The target is a helix-turn-helix protein from Burkholderiales.

Target sequence: MVDNAGARQKIGKRLGQRIAEQRKALGWTQDQLAEQVGVDTETVSRFERGVAVPSVLTLDKLANVLNTSVSSLLSEASPSPSDQALRISAWLDRLPSEDGVFVVAQIKALCDHLHQQRGNAPLKSKAKGKSSPK

Starting antibody Fv, with VH and VL each numbered sequentially: VH: EVKLQQSGAELARPGTSVKLSCKASGYTFTYGPMQWIKQRPGQGLEWIGAVNLGTGYTRFSQKFKGKATLTADKSSSTAYMQLSSLSSEDSAVYFCARDPFPPRTRLAGQLVYWGQGTSVTVSA VL: DIVMTQSQKFMSTSIGDRVSITCKASQNIGNYLAWYQQKPGQSPKLLIYSASNRYTGVPDRFIGSESGTDFTLTISNMQSEDLADYFCQQISSSPRAFGAGTKLELK

Predicted complex (target, then binder):
């Protein structure tokens, strides 16, 4: 069981890493982010290092300024299979059950194909291996 | 289009205060800072400070701490600079300026929009 | 605080010449450097952002470059409308200091 101090530090560290990543993708200094959000630069530094956690209002401003969402800032590193699975689940929720089963079967077939292609590439895949289908 | 309209020329006596305004019009101006720049006659540009129009948070060059007070009124999209304890060294043209919004532009911090300037003359 | 030095206050030039205006930062500021042009009686106008990128509408004869803490604004094929004051500004951190400026004059 994780105490409140440990959980807060873990969430703060992950959030700080996400803020820093988004800021760097925009090519901004911490001072420039602080200026856009309307806080001092040390406050941004503390957020990014996980020493402080932004308030809900400040987090909303950070998301807007960084051209992203609060949910994205709270997520772990993008392309994880679990994050992708959540997105796929949301798509499937809009489908009748019968169609969802079909889509899942197609996803499995694509994964199997790509796995087989990589597993066979060093052996005898020659130029006839398949890429991701359209 | 974004326009920054500054208040008119000021003539003031030493020891008094003046309050300058800078009204933004055009597209959304509620994020980011309004910056203030001083230019004495025949001289270069001097960065005074900035006020964030959303939060009111201010920043100053050390020289202007205690001299300038920066405020903002979000409802009117207007930034203000008050200069206190005026002396002849405060006689200058004062500009407001800012970077464009939105945040995606690499122009953050670059002063794209400038007011026309307000002349302040301090004489006995 | 970061100091921006423009060592030449005046530069004499002729129409058609290649002119280079320099600006030196007192510490590493990356590419967080802007160049402005100011003509008499006018507000400054942004020319170059991020040390080397021309702002919209700026003629391609204006070229920004950097080497370490040294920054250069070059005007190839100088035109009469380029006679103005030129200022660098660091935007890496507050205070967002300007250089003292360089005035281009005709010989």
């Amino acid at each position: 069981m994780v105490d409140n101090a440990g959980a807060r530090q873990k969430i703060g560290k992950r959030l700080g890493q996400r803020i820093a990543e988004q800021r760097k993708a925009l090519g901004w200094t911490q001072d420039q982010l602080a200026e856009q959000v309307g806080v001092d630069t040390e406050t941004v530094s503390r957020f990014e290092r996980g020493v402080a956690v932004p308030s809900v209002l400040t987090l909303d401003k950070l998301a807007n300024v960084l051209n992203t969402s609060v949910s994205s800032l709270l997520s772990e590193a993008s392309p994880s299979p679990s994050d992708q699975a959540l997105r796929i689940s949301a798509w499937l929720d809009r489908l009748p059950s019968e169609d969802g089963v079909f889509v899942v079967a197609q996803i499995k077939a694509l994964c199997d194909h790509l796995h087989q292609q990589r597993g066979n590439a060093p052996l005898k895949s020659k130029a006839k291996g398949k890429s991701s289908p359209k | 289009e974004v326009k920054l309209q500054q208040s008119g020329a000021e003539l003031a006596r030493p020891g008094t205060s003046v309050k300058l305004s800078c009204k933004a019009s055009g597209y959304t101006f509620t994020y980011g800072p309004m910056q203030w720049i001083k230019q004495r006659p025949g001289q270069g540009l001097e960065w005074i400070g900035a006020v964030n129009l959303g939060t009111g948070y201010t920043r100053f060059s050390q020289k202007f701490k205690g001299k300038a007070t920066l405020t903002a009124d979000k409802s009117s999209s207007t930034a203000y600079m008050q200069l206190s304890s005026l002396s002849s060294e405060d006689s200058a043209v004062y500009f407001c300026a800012r970077d464009p919004f939105p945040p995606r532009t690499r122009l953050a911090g670059q002063l794209v929009y400038w007011g026309q300037g307000t002349s302040v003359t301090v004489s006995a | 605080d970061i100091v921006m030095t423009q060592s030449q206050k005046f530069m004499s030039t002729s129409i058609g010449d290649r002119v280079s205006i320099t600006c030196k930062a007192s510490q590493n500021i990356g590419n967080y450097l802007a160049w402005y042009q100011q003509k008499p009686g006018q507000s400054p106008k942004l020319l170059i952002y991020s040390a080397s990128n021309r702002y919209t509408g700026v003629p391609d004869r204006f070229i920004g470059s950097e080497s370490g803490t040294d920054f250069t604004l070059t005007i190839s094929n100088m035109q009469s409308e380029d006679l103005a004051d030129y200022f660098c500004q660091q935007i890496s951190s507050s205070p967002r200091a300007f250089g003292a400026g360089t005035k281009l004059e005709l010989k």

Nothing here has been measured at the bench: the structures and all effects on binding are computed predictions.

With VL S92G, predicted binding goes up. The serine in CDR-L3 hydrogen bonds to target T29 through its backbone, so glycine can make the same bond without a side chain. Elsewhere, VH P33 comes to rest against target Q36, and VH R59 gains a salt bridge to target E35 and a hydrogen bond to the backbone of target D31. VH P103 and VH R104 lose their contacts with target W28 and N67, respectively. The small, flexible glycine may let the Fv settle a little differently. This mutant becomes the template, the design on which further changes are made.

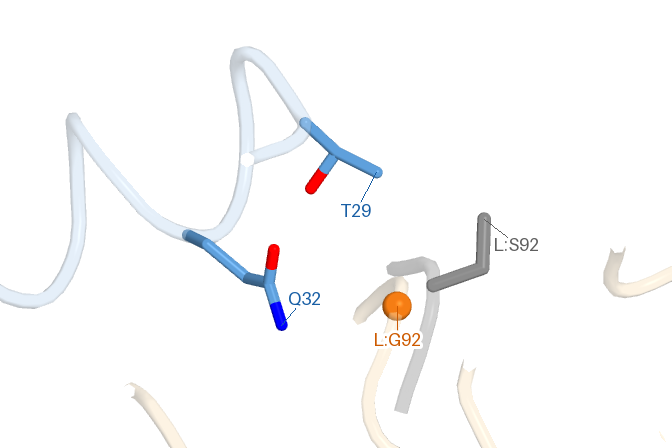
VL S92G beside target T29 and Q32, with the old side chain in gray, the new one in orange and the target's residues in blue. In every panel, a dashed line is a polar contact in that particular model; the text counts only contacts that most of the models share.

The VH T55D + VH Y57R + VL R96H mutant looks like a far worse binder than the template in the prediction. It has no reliable docked position, so only the old contacts can be read. In CDR-H2, VH T55 hydrogen bonds to the backbone of target G38, and VH Y57 lies across the target loop G38, V39 and D40. VL R96 forms salt bridges with target D31 and E35, which a shorter, mostly neutral histidine would struggle to keep. Any of the three changes could be responsible, and none is kept.

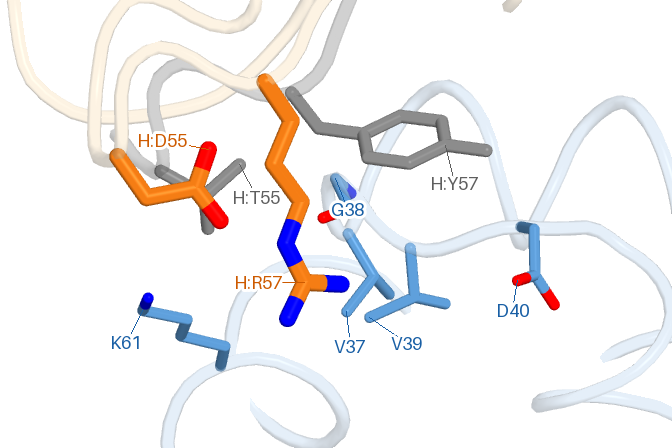
VH Y57R and VH T55D near target V37, G38, V39, D40 and K61, with the mutant laid onto the template's pose.

VH T105K + VL Y32W + VL S94D is predicted to be highly unfavorable for binding. Again the complex cannot be placed with confidence. In the template, VH T105 touches target L26 and makes a backbone hydrogen bond to W28, while VL Y32 covers target G27, T29 and Q32. VL S94 donates a backbone hydrogen bond to target D31. An aspartate there would put like charges together, and the larger lysine and tryptophan may crowd their sites. The template is unchanged.

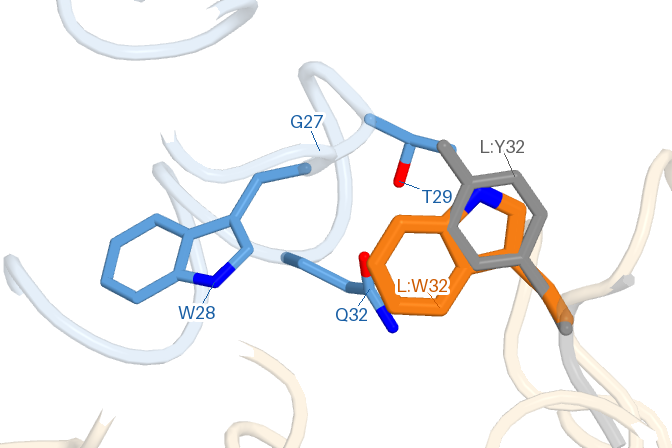
VL Y32W with target G27, W28, T29 and Q32.

For VH Y31E + VH A108V + VH G109S against the template, the predicted advantage goes to the mutant. VH Y31 in CDR-H1 has no lasting contact with the target, whereas glutamate forms a salt bridge with target K61. In CDR-H3, VH A108 touches target W28 and makes a backbone hydrogen bond to Q32; the branched valine instead nestles against W28, Q32 and Q36. VH G109 only grazes the target, but serine offers a hydroxyl that hydrogen bonds to target E35.

Nearby, VL S94 adds a side-chain hydrogen bond to target D31, and VH R59 trades its recently gained bonds for one to the backbone of target V39. Each change makes chemical sense, although their separate contributions are unknown. All three enter the template.

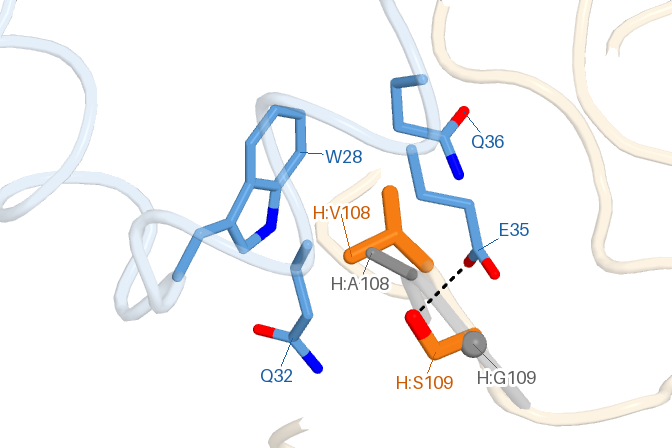
VH A108V and VH G109S with target W28, Q32, E35 and Q36, with the old binder laid onto the new pose.

The VL S93Y mutant, set against the template, is predicted to bind the target about equally well. The serine sits against target D31, while the tyrosine leans on target T29. VH Y57 gains a hydrogen bond to target D40 and VH T55 touches target K61, but VH R59 loses its bond to the target V39 backbone. The larger side chain appears to exchange contacts without a net gain, and the template keeps serine.

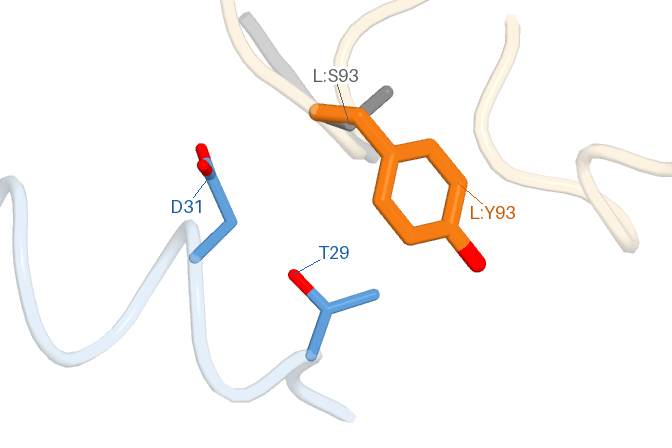
VL S93Y with target T29 and D31.

Under VH Y57D + VH D99P + VL I91L, predicted binding goes down. Aspartate at VH 57 still touches target G38 and V39 but loses D40, whose negative charge it shares. Proline at VH 99 removes an acid from the vicinity of target E35, yet also gives up a hydrogen bond to target Q36. Leucine at VL 91 preserves the backbone hydrogen bond to target Q32. The lost contacts point toward the VH changes, though this mutant cannot separate them. It is set aside.

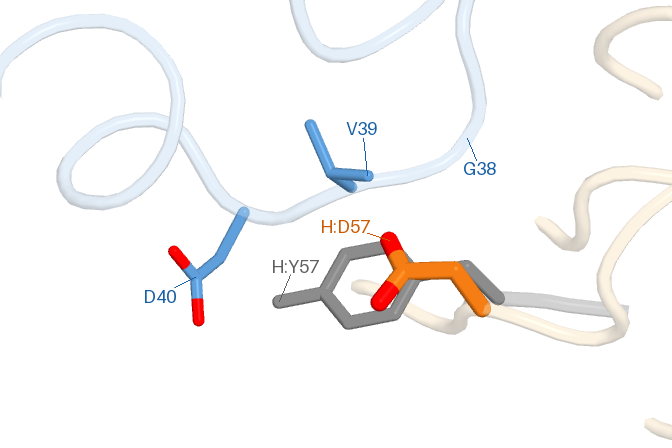
VH Y57D with target G38, V39 and D40.

The VH Y57G mutant is modelled as a worse binder than the template. The tyrosine ring spans target G38, V39 and D40, whereas glycine scarcely reaches G38. Because this is a single change, the loss can be assigned to this position. Target G38 has no side chain and leaves the loop's backbone exposed, a surface that a flat aromatic ring is probably well suited to cover. The tyrosine stays.

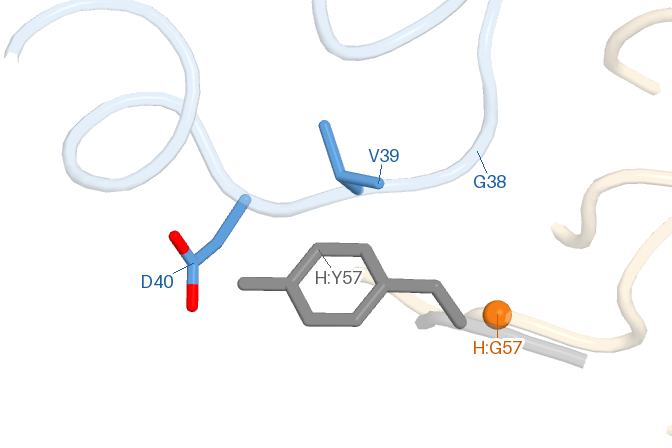
VH Y57G with target G38, V39 and D40.

VH A50R + VH R59W + VH R106W is roughly neutral for predicted binding. VH R59 forms a salt bridge with target D31 and also contacts A34, E35 and the V39 backbone; tryptophan gives these up and merely brushes target D40. However, arginine at VH 50, where alanine hardly reached target E35, now lies against E35 and takes over the bridge to D31. Tryptophan at VH 106 exchanges a backbone hydrogen bond to target W28 and a salt bridge to target D93 for packing against D93 and R94.

One reading is that the positive charge serving target D31 can come from more than one binder position. With no net gain, the template stands.

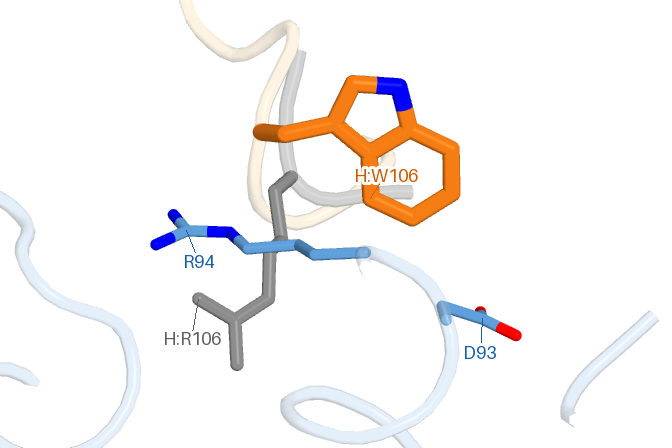
VH R106W with target D93 and R94, with the old binder laid onto the new pose.

Between VH F101S + VH P102E + VL R96K and the template, the prediction is a tie. VH F101 rests on target Q36 and V65, and serine replaces this packing with a hydrogen bond to Q36. VH P102 touches target W28 and V65, while glutamate finds no stable partner. Lysine at VL 96 keeps the salt bridge to target E35 but not to D31. New contacts from VH P103 to target L26, VH S109 to target Q32 and VH Y57 to target D40 may offset the losses. These changes are not carried forward.

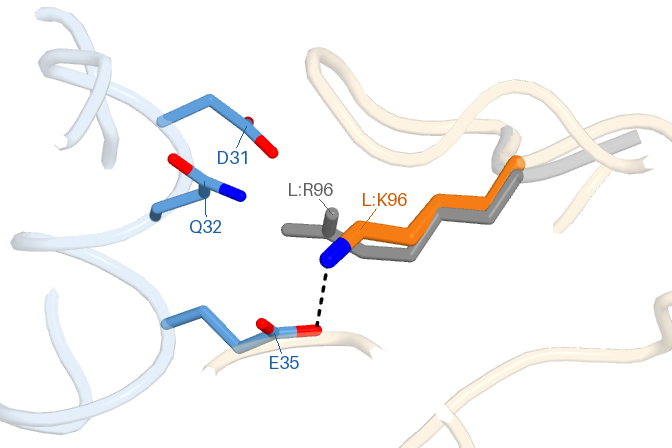
VL R96K with target D31, Q32 and E35.

The VH P33R + VH A50S + VH Y57I mutant, compared with the template, is predicted to be a much weaker binder. No dependable binding position emerges. VH P33 sits against target E35 and Q36, with VH A50 just within reach of E35. Arginine might seem a good partner for that glutamate, but it needs far more room than proline. Isoleucine also removes the aromatic cover from the target G38 loop. The cause remains unresolved, and the template is retained.

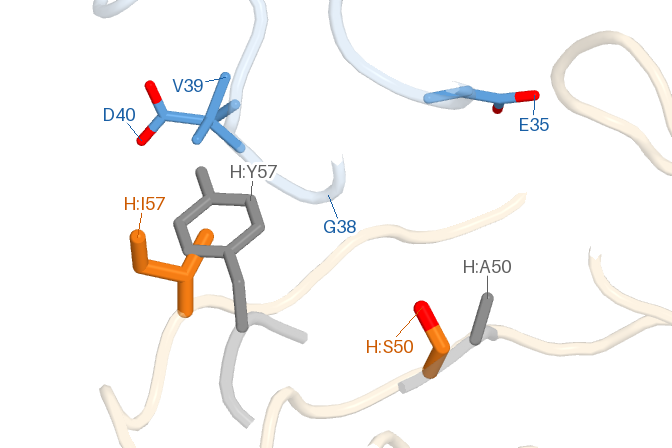
VH Y57I and VH A50S with target E35, G38, V39 and D40.

With VH Y57I + VH P102G + VL G92Y, predicted binding falls sharply. Isoleucine touches only target G38, leaving the V39 and D40 contacts of the tyrosine unmade. Glycine at VH 102 loses target W28 and V65 and may loosen CDR-H3, although losing those contacts was tolerated in the mutant carrying VH P102E. Tyrosine at VL 92 keeps the backbone hydrogen bond to target T29 and adds packing there. That addition evidently does not make up for the rest, and the mutant is dropped.

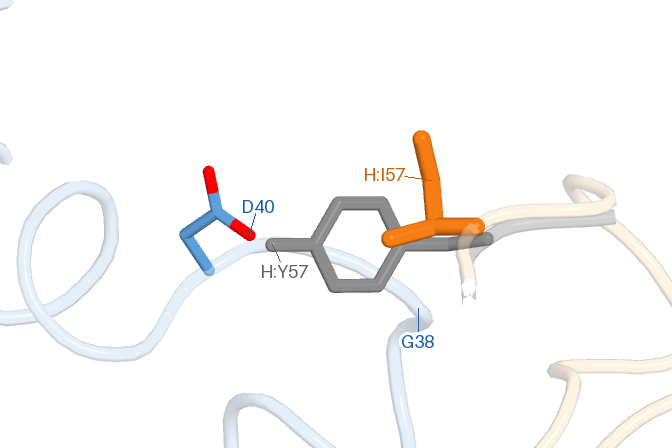
VH Y57I with target G38 and D40, with the old binder laid onto the new pose.

The VH Y57R + VH R104Q mutant comes out as a far worse predicted binder than the template. Locally the new arginine looks attractive: it lies along target G38 and V39, hydrogen bonds to the G38 backbone and forms a salt bridge with D40. Neither residue at VH 104 holds a steady contact. Elsewhere, VH Q35 loses its hydrogen bond to target E35, VH F101 leaves target V65, and VL Y32 no longer rests on target G27. These losses only partly explain so large a drop, but they show that a new salt bridge must be judged with the whole interface. Neither change is adopted.

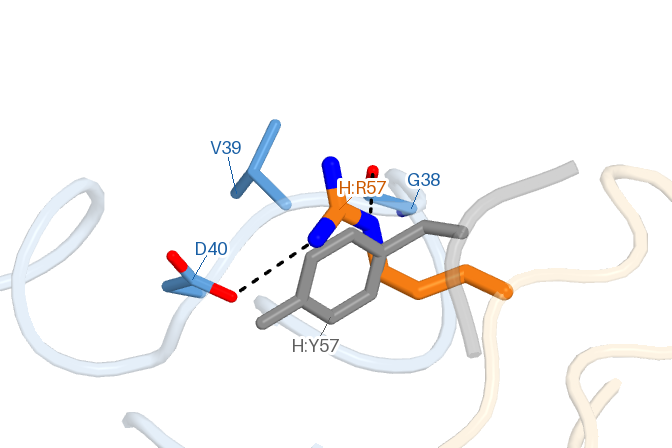
VH Y57R with target G38, V39 and D40.

VH P102F + VL Y32A + VL S94K is strongly unfavorable for predicted binding. The mutant's position on the target is uncertain. Phenylalanine adds bulk where VH P102 meets target W28 and V65, and alanine removes the VL ring that covers target G27, T29 and Q32. Lysine could in principle pair with target D31, but it replaces a small serine that holds this aspartate through both backbone and side chain. The effects cannot be separated, and the template remains as it was.

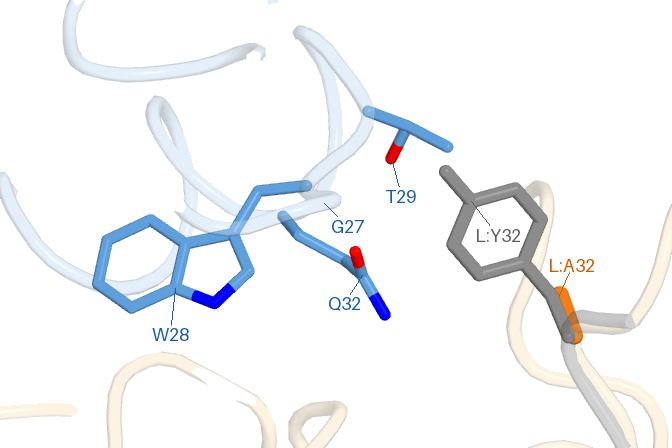
VL Y32A with target G27, W28, T29 and Q32, with the mutant laid onto the template's pose.

In predicted binding, VH R106K + VL Y32F has the advantage over the template. Lysine at VH 106 makes no persistent contact, giving up the arginine's bonds to target W28 and D93. Phenylalanine in CDR-L1 lacks the hydroxyl and loses target G27, including the hydrogen bond to its backbone, but the ring stays against T29 and Q32. Meanwhile, VH T55 touches target K61 and VH Y57 hydrogen bonds to target D40. Those gains also appeared with VL S93Y without benefit, so the contacts do not readily explain the improvement. Both changes join the template.

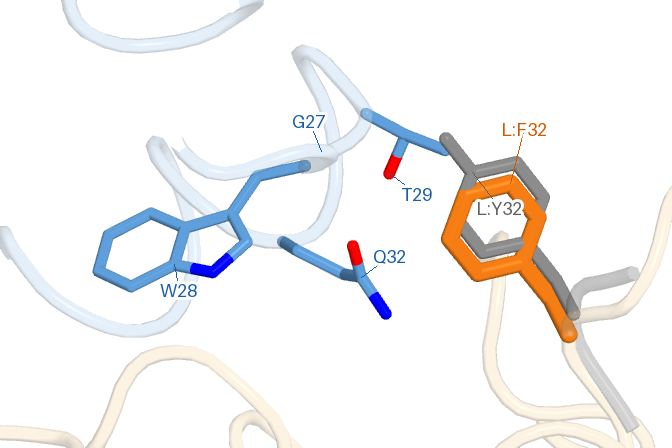
VL Y32F with target G27, W28, T29 and Q32.

The VH E31F + VH P33N mutant, set against this template, is a much weaker predicted binder of the target. Phenylalanine abandons the salt bridge to target K61 and only skims N64. Asparagine stays against target E35 and hydrogen bonds to its backbone, but loses the proline's contact with Q36. Although VH S109 regains a hydrogen bond to target E35, VH Y57, R59 and F101 lose interactions with target D40, T41 and V65, respectively. The disturbance thus seems to spread beyond CDR-H1, and the changes are not kept.

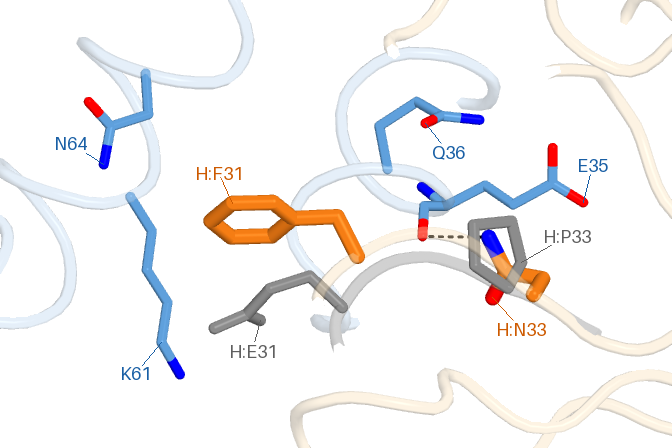
VH P33N and VH E31F with target E35, Q36, K61 and N64.

The best design overall carries VH Y31E + VH R106K + VH A108V + VH G109S + VL Y32F + VL S92G. It has a confidently modelled interface and is predicted to bind far better than the starting Fv.

Final sequence: VH: EVKLQQSGAELARPGTSVKLSCKASGYTFTEGPMQWIKQRPGQGLEWIGAVNLGTGYTRFSQKFKGKATLTADKSSSTAYMQLSSLSSEDSAVYFCARDPFPPRTKLVSQLVYWGQGTSVTVSA VL: DIVMTQSQKFMSTSIGDRVSITCKASQNIGNFLAWYQQKPGQSPKLLIYSASNRYTGVPDRFIGSESGTDFTLTISNMQSEDLADYFCQQIGSSPRAFGAGTKLELK

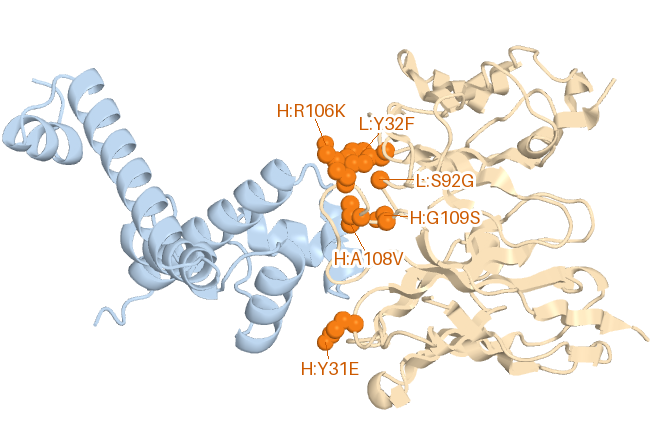
The whole final complex, with the target in pale blue, the binder in pale orange and the side chains that differ from the start as orange spheres.

The predictions favor a binder that grips the target helix bearing D31, Q32, E35 and Q36 together with its flanking loops. The acidic D31 and E35 call for positive charge, supplied by VL R96 and VH R59, and for compact hydrogen-bond donors such as VL S94 and VH Q35. Target K61 is matched by an acid at VH 31, and target Q36 by hydrogen bonding from VH D99.

On one side, the target G38 loop favors tyrosine at VH 57, supported by backbone-directed hydrogen bonds from VH N52 and T55. Every mutant that replaces this tyrosine fares worse, though only glycine is tested alone. On the other side, target T29 and Q32 suit a phenyl ring at VL 32 and backbone hydrogen bonds from VL 91 and 92, with glycine preferred to serine at 92. Valine at VH 108 fits against target W28, Q32 and Q36.

The predictions argue against removing these rings or leaving the target's acids without a positive partner. With less certainty, since the changes come in groups, they also argue against replacing VH P33 or putting a charged side chain at VL 94. Extra bulk or an extra salt bridge brings no assured benefit if the surrounding contacts are lost.